Biochemist: The target is a bacterial transposon-transfer assisting protein: MNTFTNDEINLMCIYTTGTKDGLTDALTAMREYLEPEETELRDLTDSVLEKLEALSDEDFAKLELFPDFDE

The starting antibody Fv is: VH: QVQLVQSGAEVKKPGASVKVSCKASGYTFTRRYIHWVRQAPGQGLEWMGYIYPGDGDTKYAQNFQDRVTMTRDTSISTAYMELSRLRSDDTAVYYCAREVRYLPMSKIDYWGQGTTVTVSS VL: DIVMSQSPSSLSASVGDRVTITCKSSQSINYEGRRIANLAWYQQKPGKSPKLLIYWVVFRKSGVPDRFSGSGSGTDFTLTISSLQPEDFATYYCQQAYSGYTFGQGTKLEIK

Modelled complex:
Amino acid sequence: MNTFTNDEINLMCIYTTGTKDGLTDALTAMREYLEPEETELRDLTDSVLEKLEALSDEDFAKLELFPDFDE
Amino acid sequence: QVQLVQSGAEVKKPGASVKVSCKASGYTFTRRYIHWVRQAPGQGLEWMGYIYPGDGDTKYAQNFQDRVTMTRDTSISTAYMELSRLRSDDTAVYYCAREVRYLPMSKIDYWGQGTTVTVSS
Amino acid sequence: DIVMSQSPSSLSASVGDRVTITCKSSQSINYEGRRIANLAWYQQKPGKSPKLLIYWVVFRKSGVPDRFSGSGSGTDFTLTISSLQPEDFATYYCQQAYSGYTFGQGTKLEIK
Repeated sequence: MNTFTNDEINLMCIYTTGTKDGLTDALTAMREYLEPEETELRDLTDSVLEKLEALSDEDFAKLELFPDFDE
Repeated sequence: QVQLVQSGAEVKKPGASVKVSCKASGYTFTRRYIHWVRQAPGQGLEWMGYIYPGDGDTKYAQNFQDRVTMTRDTSISTAYMELSRLRSDDTAVYYCAREVRYLPMSKIDYWGQGTTVTVSS
Repeated sequence: DIVMSQSPSSLSASVGDRVTITCKSSQSINYEGRRIANLAWYQQKPGKSPKLLIYWVVFRKSGVPDRFSGSGSGTDFTLTISSLQPEDFATYYCQQAYSGYTFGQGTKLEIK
């Protein structure tokens, strides 16, 4: 049960809104703008969406999708 | 197969205007931004502005704001860039390029072949 | 206006070399509170239009070979070619789209 690849983490960092549902909605919306030939980005997005669906909100909160806290 | 095909080379005198066309195919013309970028001989890329063909909204780079007009004709999927009051340092290759927006991000993914504009006395 | 400064302006390298090109912005171009930037790298061969290589700092456009990679955040960004090939002779440009649209001045790569 793990694990997001580096590319998946990078994609999540781009679109996160702070919650699993918010991230899912943002990625779903972005997916609608993909060109047919953008199969790699589509597959990456779908892989993230699938993994998010299987992930609890508690486990999602443990992901470090934001910069360090040392402001 | 996204394609942007530009009009042919132009030779102009100082003080004239030039209008370059960019015909789009392989995608829905009104749903993607078209940028114009120029490149003087031996120089880098200089952004001039964009148009959104869906509603005709434009944004121009500060240096060009008083001389450039970007328009489109959605019935023929064609964007236009007109540069007025030409001077010799406007000699360049002019490119159109498509931008896809996936807010908050975007990418400029396809470029036209370029149109050479020569301004000489 | 955000200025993008590339270095080096030109370089020569041999087939098989690892090449690094850097791009520095005059201010942070990270999207608010994140390690992301709307930063792209383009390849332009003589007489041709630019071709997108890398977008959003790290993502390769479809069809771009694995030897091309991007990295960086904030103000400092890097394009790396891990094993230089003869067809990589070109000029490379970075470009930001965080505030307006600006290109770096270009890096000309010559193959020995």

All structures and outcomes here are computed predictions, not measurements.

Numbering each chain sequentially, is HC Tyr102Arg + LC Phe59Arg likely to make the binder stickier?

Structural biologist: No, likely far less sticky. In the heavy chain, HC Tyr102 lies against target Met30, Tyr33 and Leu34; in the light chain, LC Phe59 covers target Leu11, Ile14 and Leu44. Charges probably suit these greasy patches poorly, though the variant cannot be placed reliably.

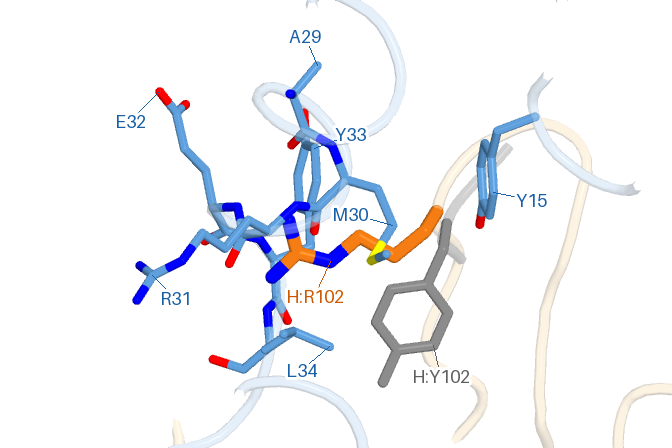
HC Tyr102Arg overlaid on the earlier pose, old side chain gray and new orange, with target residues including Met30, Tyr33 and Leu34 blue. In every panel, a dashed line is a polar contact in that particular model; the discussion ignores those that don't recur across predictions.

Biochemist: How does predicted affinity change with HC Tyr102Ile + LC Arg34Val?

Structural biologist: It holds about steady, so the starting design remains the baseline. Isoleucine keeps the backbone hydrogen bond to target Tyr15 and contact with Met30. Valine loses arginine's bonds to the target backbone, apparently a tolerable loss here.

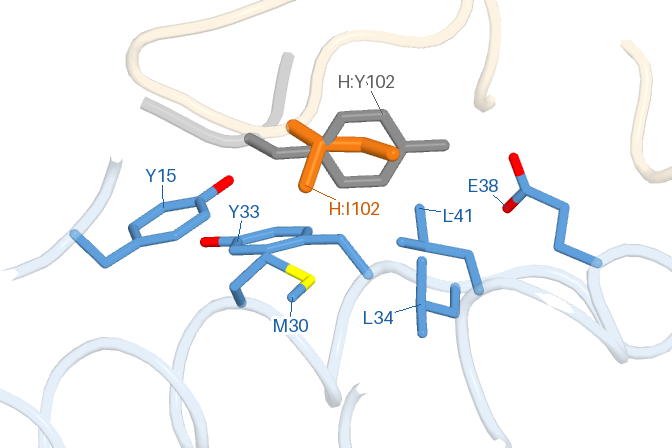
HC Tyr102Ile near target Tyr15 and Met30.

Biochemist: Does LC Arg34Met + LC Val58Ile leave modelled binding intact?

Structural biologist: No, it impairs predicted binding. The arginine bonds to the backbone of target Ile14 and Thr16, and the valine meets target Asn10. Without a dependable new pose, the cause is unclear.

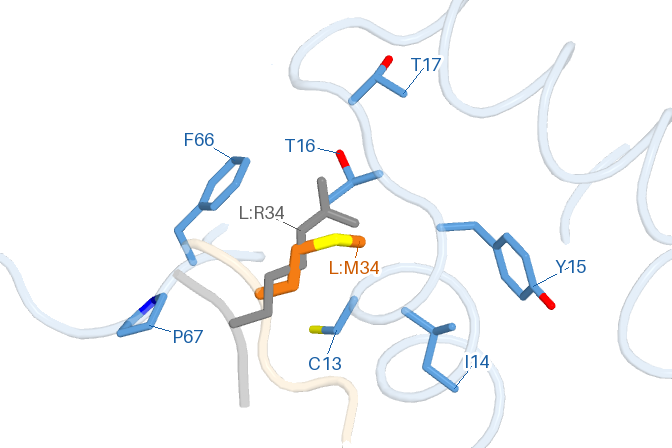
LC Arg34Met overlaid on the earlier pose, near target Ile14 and Thr16.

Biochemist: Is HC Tyr102Val + HC Met105Val + LC Arg34Met expected to be a gain-of-binding variant?

Structural biologist: No, a large loss is predicted. Short valines may fail to cover target Met30 and Ile14 as tyrosine and methionine do, but the new arrangement is uncertain.

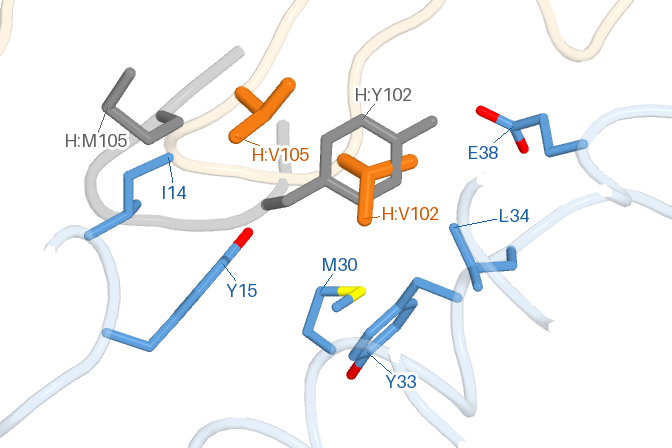
HC Tyr102Val + HC Met105Val near target Ile14 and Met30.

Biochemist: Would LC Ile36Asn + LC Trp56Tyr raise or lower predicted binding relative to the baseline?

Structural biologist: Neither, most likely, and the baseline stays. Asparagine only grazes target Ile14, while tyrosine keeps Ile14 but loses Leu41. New hydrogen bonds from LC Ser62 to the target backbone may compensate.

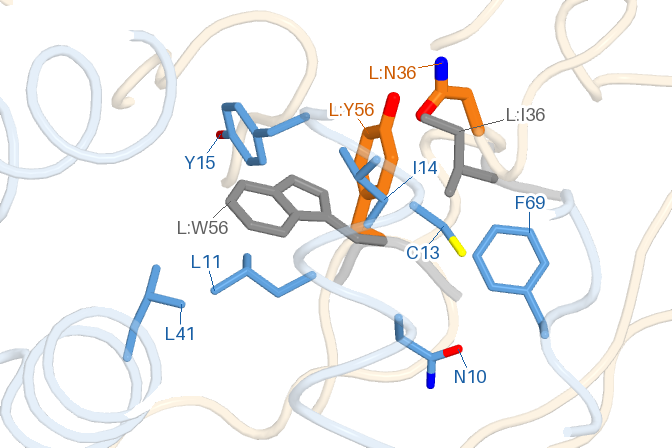
LC Ile36Asn + LC Trp56Tyr near target Ile14 and Leu41.

Biochemist: Is computed binding preserved, improved or reduced after HC Tyr102Lys + HC Leu103Thr + LC Ile36Leu?

Structural biologist: Reduced, in the prediction. Lysine brings charge where a ring covers target Met30 and Leu34, a plausible cost. But the other substitutions alter neighbours of target Tyr15 and Ile14, and no trustworthy pose emerges.

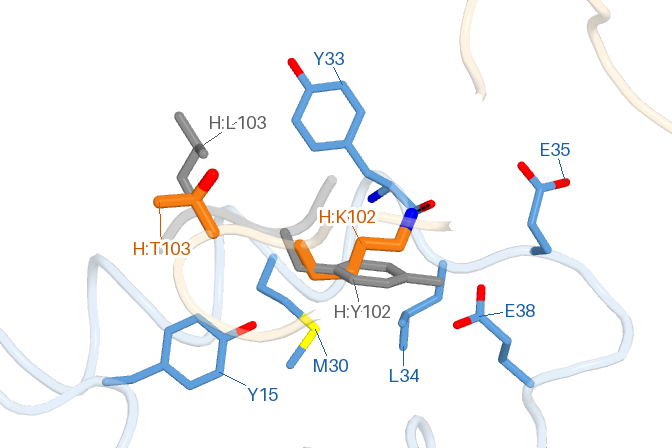
HC Tyr102Lys + HC Leu103Thr near target Tyr15, Met30 and Leu34.

Biochemist: Is HC Arg32Gln + LC Arg35Lys likely to make it stickier?

Structural biologist: Yes, likely stickier, and this becomes the baseline. Glutamine replaces a salt bridge to target Glu35 with a hydrogen bond and close packing, while lysine gives up target Pro67 in this model. These contacts don't clearly explain the gain.

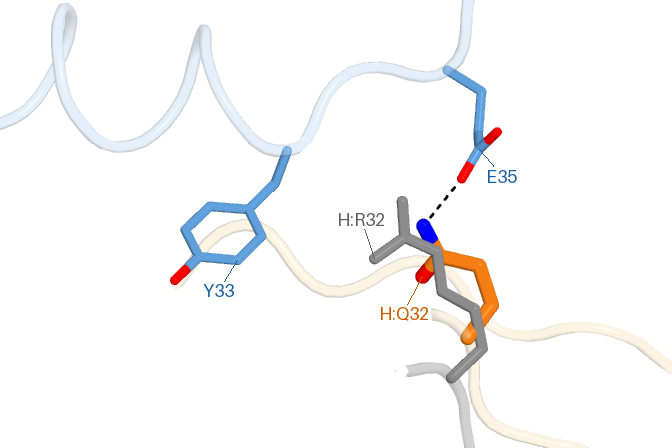
HC Arg32Gln near target Tyr33 and Glu35.

Biochemist: Describe the change in predicted affinity from LC Ile36Phe + LC Ser62Gln.

Structural biologist: It rises, and both substitutions carry forward. Phenylalanine spreads from target Ile14 onto Asn10 and Cys13. Where serine simply rests against target Glu40, the longer glutamine also hydrogen-bonds to the backbone of Glu37, Thr39 and Glu40, and to Thr39's side chain. Either change could be responsible.

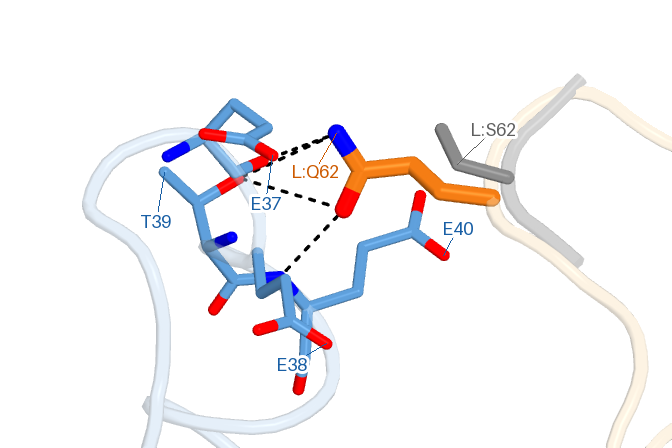
LC Ser62Gln near target Glu37, Thr39 and Glu40.

Biochemist: Is binding expected to survive LC Arg34Leu + LC Phe36Tyr intact?

Structural biologist: No, predicted binding is badly impaired. Leucine loses the bond to target Thr16's backbone, and tyrosine finds that of target Asp7. The binder shifts, separating HC Gln32 from target Glu35 and HC Arg98 from target Glu37, which may outweigh the new contacts.

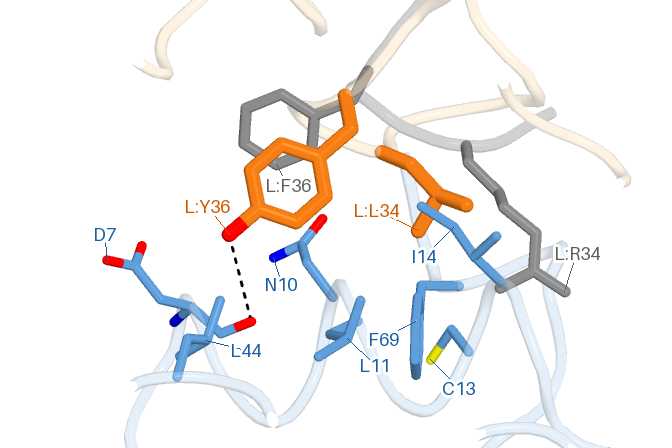
LC Arg34Leu + LC Phe36Tyr near target Asp7, Asn10 and Cys13, with the old binder overlaid on the new pose.

Biochemist: Should HC Asp109Asn + LC Lys35Arg + LC Phe36Ile count as a gain?

Structural biologist: No, it is predicted to lose binding. Asparagine removes a negative charge near target Glu37 and Glu38, and arginine adds contact with target Asp68. However, isoleucine drops target Asn10 and Cys13, and those same HC Gln32 and HC Arg98 contacts disappear.

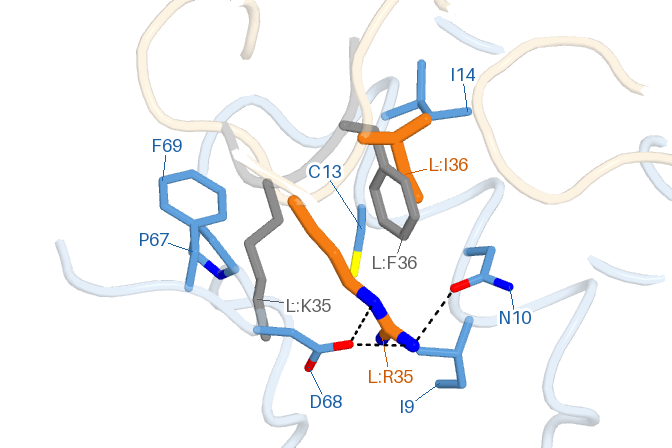
LC Lys35Arg + LC Phe36Ile near target Ile14, Pro67 and Asp68.

Biochemist: Would HC Lys107Ser + LC Phe36His raise or lower predicted binding?

Structural biologist: Lower it, most likely. Serine forfeits the salt bridge to target Glu38, and histidine keeps target Asn10 and Ile14 but misses Cys13. Both charge pairing and packing may matter.

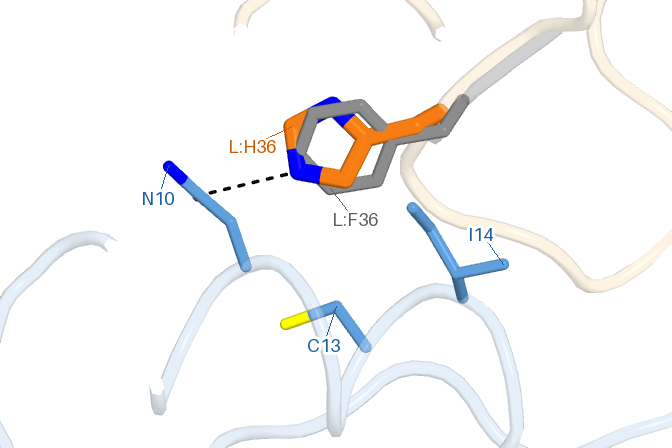
LC Phe36His near target Asn10, Cys13 and Ile14.

Biochemist: Is HC Gln32Tyr + LC Phe59Ile expected to preserve, improve or reduce binding?

Structural biologist: It reduces modelled binding. Tyrosine still hydrogen-bonds to target Glu35, with less packing. Isoleucine retains target Ile14 but loses Asn10, Leu11 and Leu44, suggesting that this patch prefers a broad ring.

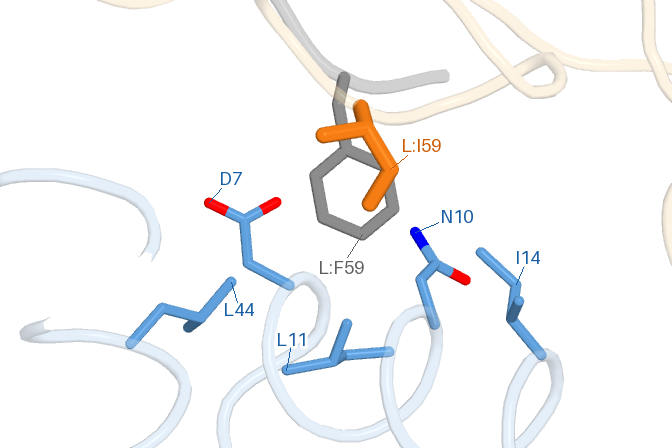
LC Phe59Ile near target Leu11, Ile14 and Leu44.

Biochemist: Is HC Gln32Ala + LC Arg34Tyr + LC Ala97Leu predicted to make it stickier?

Structural biologist: No, likely less sticky. Hydrogen bonds to target Glu35 and Thr16 vanish, none of the new side chains holds a lasting target contact, and the pose moves.

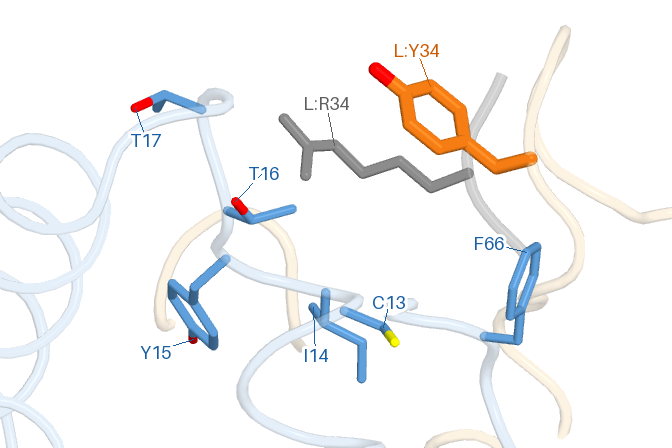
LC Arg34Tyr near target Ile14 and Thr16.

Biochemist: What happens to predicted affinity with HC Tyr102Thr + LC Arg34Phe + LC Gln62Tyr?

Structural biologist: It falls sharply. Threonine keeps target Tyr15 and Met30 but loses Tyr33, Leu34 and Glu38. Both new aromatics lose their predecessors' bonds to the target backbone, and the binder shifts, perhaps because several anchors weaken together.

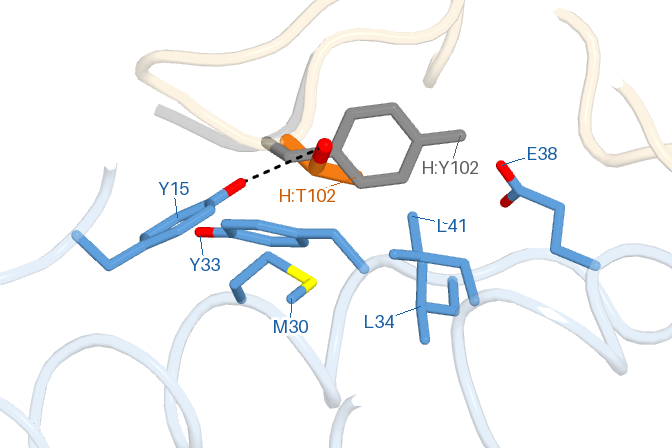
HC Tyr102Thr near target Tyr15, Met30 and Glu38.

Biochemist: Does HC Asp109Asn + LC Phe36Ile + LC Tyr55Trp leave modelled binding intact?

Structural biologist: Yes, and predicted binding improves, giving a new baseline. Asparagine removes like-charge crowding, isoleucine holds only target Ile14, and tryptophan takes over on target Leu41. HC Tyr102 also gains target Leu41 and Glu35's backbone. Round ten shares the first two substitutions, so the difference lies in adding LC Trp55, keeping LC Lys35, or both.

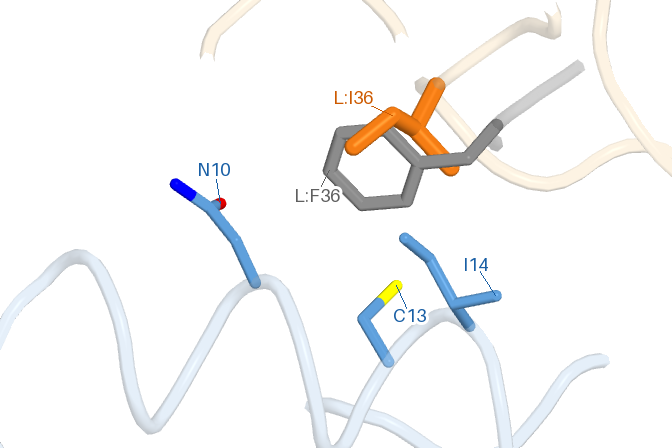
LC Phe36Ile near target Asn10, Cys13 and Ile14.

Biochemist: Is HC Leu103Gly + HC Pro104Phe + HC Lys107Ile a predicted gain-of-binding variant?

Structural biologist: No, computed binding drops steeply. Phenylalanine keeps target Ile14 but loses Tyr15, isoleucine cannot pair with target Glu38, and HC Arg98 loses target Glu35. Adding glycine while removing proline may also loosen the loop.

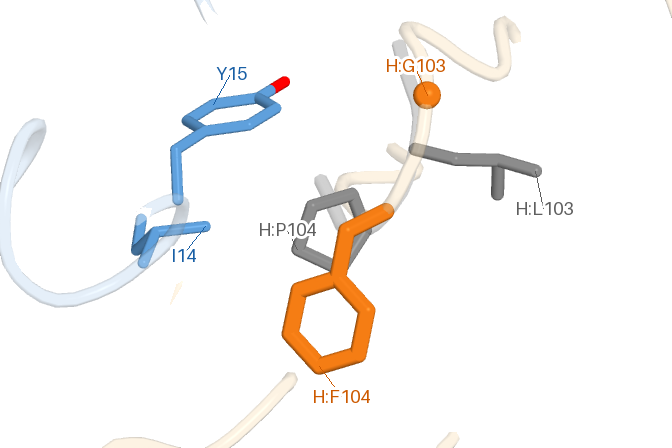
HC Leu103Gly + HC Pro104Phe near target Ile14 and Tyr15.

Biochemist: Which design is best overall?

Structural biologist: Round fifteen's, predicted to bind far better than the start. It carries HC Arg32Gln + HC Asp109Asn + LC Arg35Lys + LC Tyr55Trp + LC Ser62Gln, with LC Ile36 restored: VH: QVQLVQSGAEVKKPGASVKVSCKASGYTFTRQYIHWVRQAPGQGLEWMGYIYPGDGDTKYAQNFQDRVTMTRDTSISTAYMELSRLRSDDTAVYYCAREVRYLPMSKINYWGQGTTVTVSS VL: DIVMSQSPSSLSASVGDRVTITCKSSQSINYEGRKIANLAWYQQKPGKSPKLLIWWVVFRKQGVPDRFSGSGSGTDFTLTISSLQPEDFATYYCQQAYSGYTFGQGTKLEIK

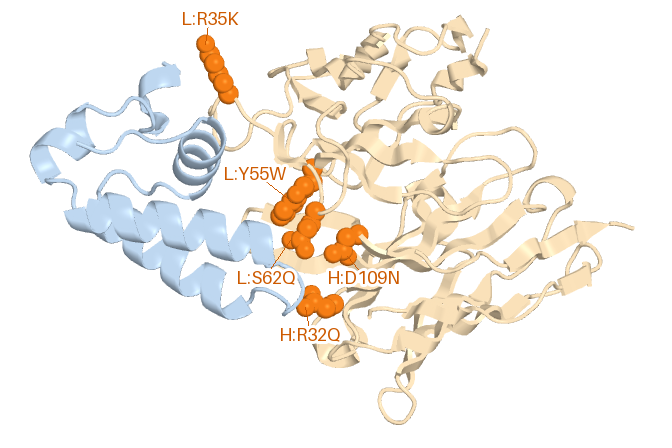
The final complex, target pale blue and binder pale orange, with side chains changed from the start as orange spheres.

Biochemist: What does this target want from a binder?

Structural biologist: The predictions favor hydrophobic cover around target Ile14, Tyr15 and Leu41, supplied by HC Pro104, HC Met105, LC Ile36 and the aromatics LC Trp55, LC Trp56 and LC Phe59. HC Tyr102 covers the target's Met30 patch, although isoleucine is tolerated there in one pairing.

Along the target's acidic stretch from Glu35 to Glu40, they favor positive HC Arg98 and HC Lys107, neutral HC Asn109, and hydrogen-bonding HC Gln32 and LC Gln62.

They disfavor charges on the greasy patches, losing the salt bridge to target Glu38, and stripping several hydrogen bonds at once. Every round combines substitutions, so these preferences for individual positions remain inferences.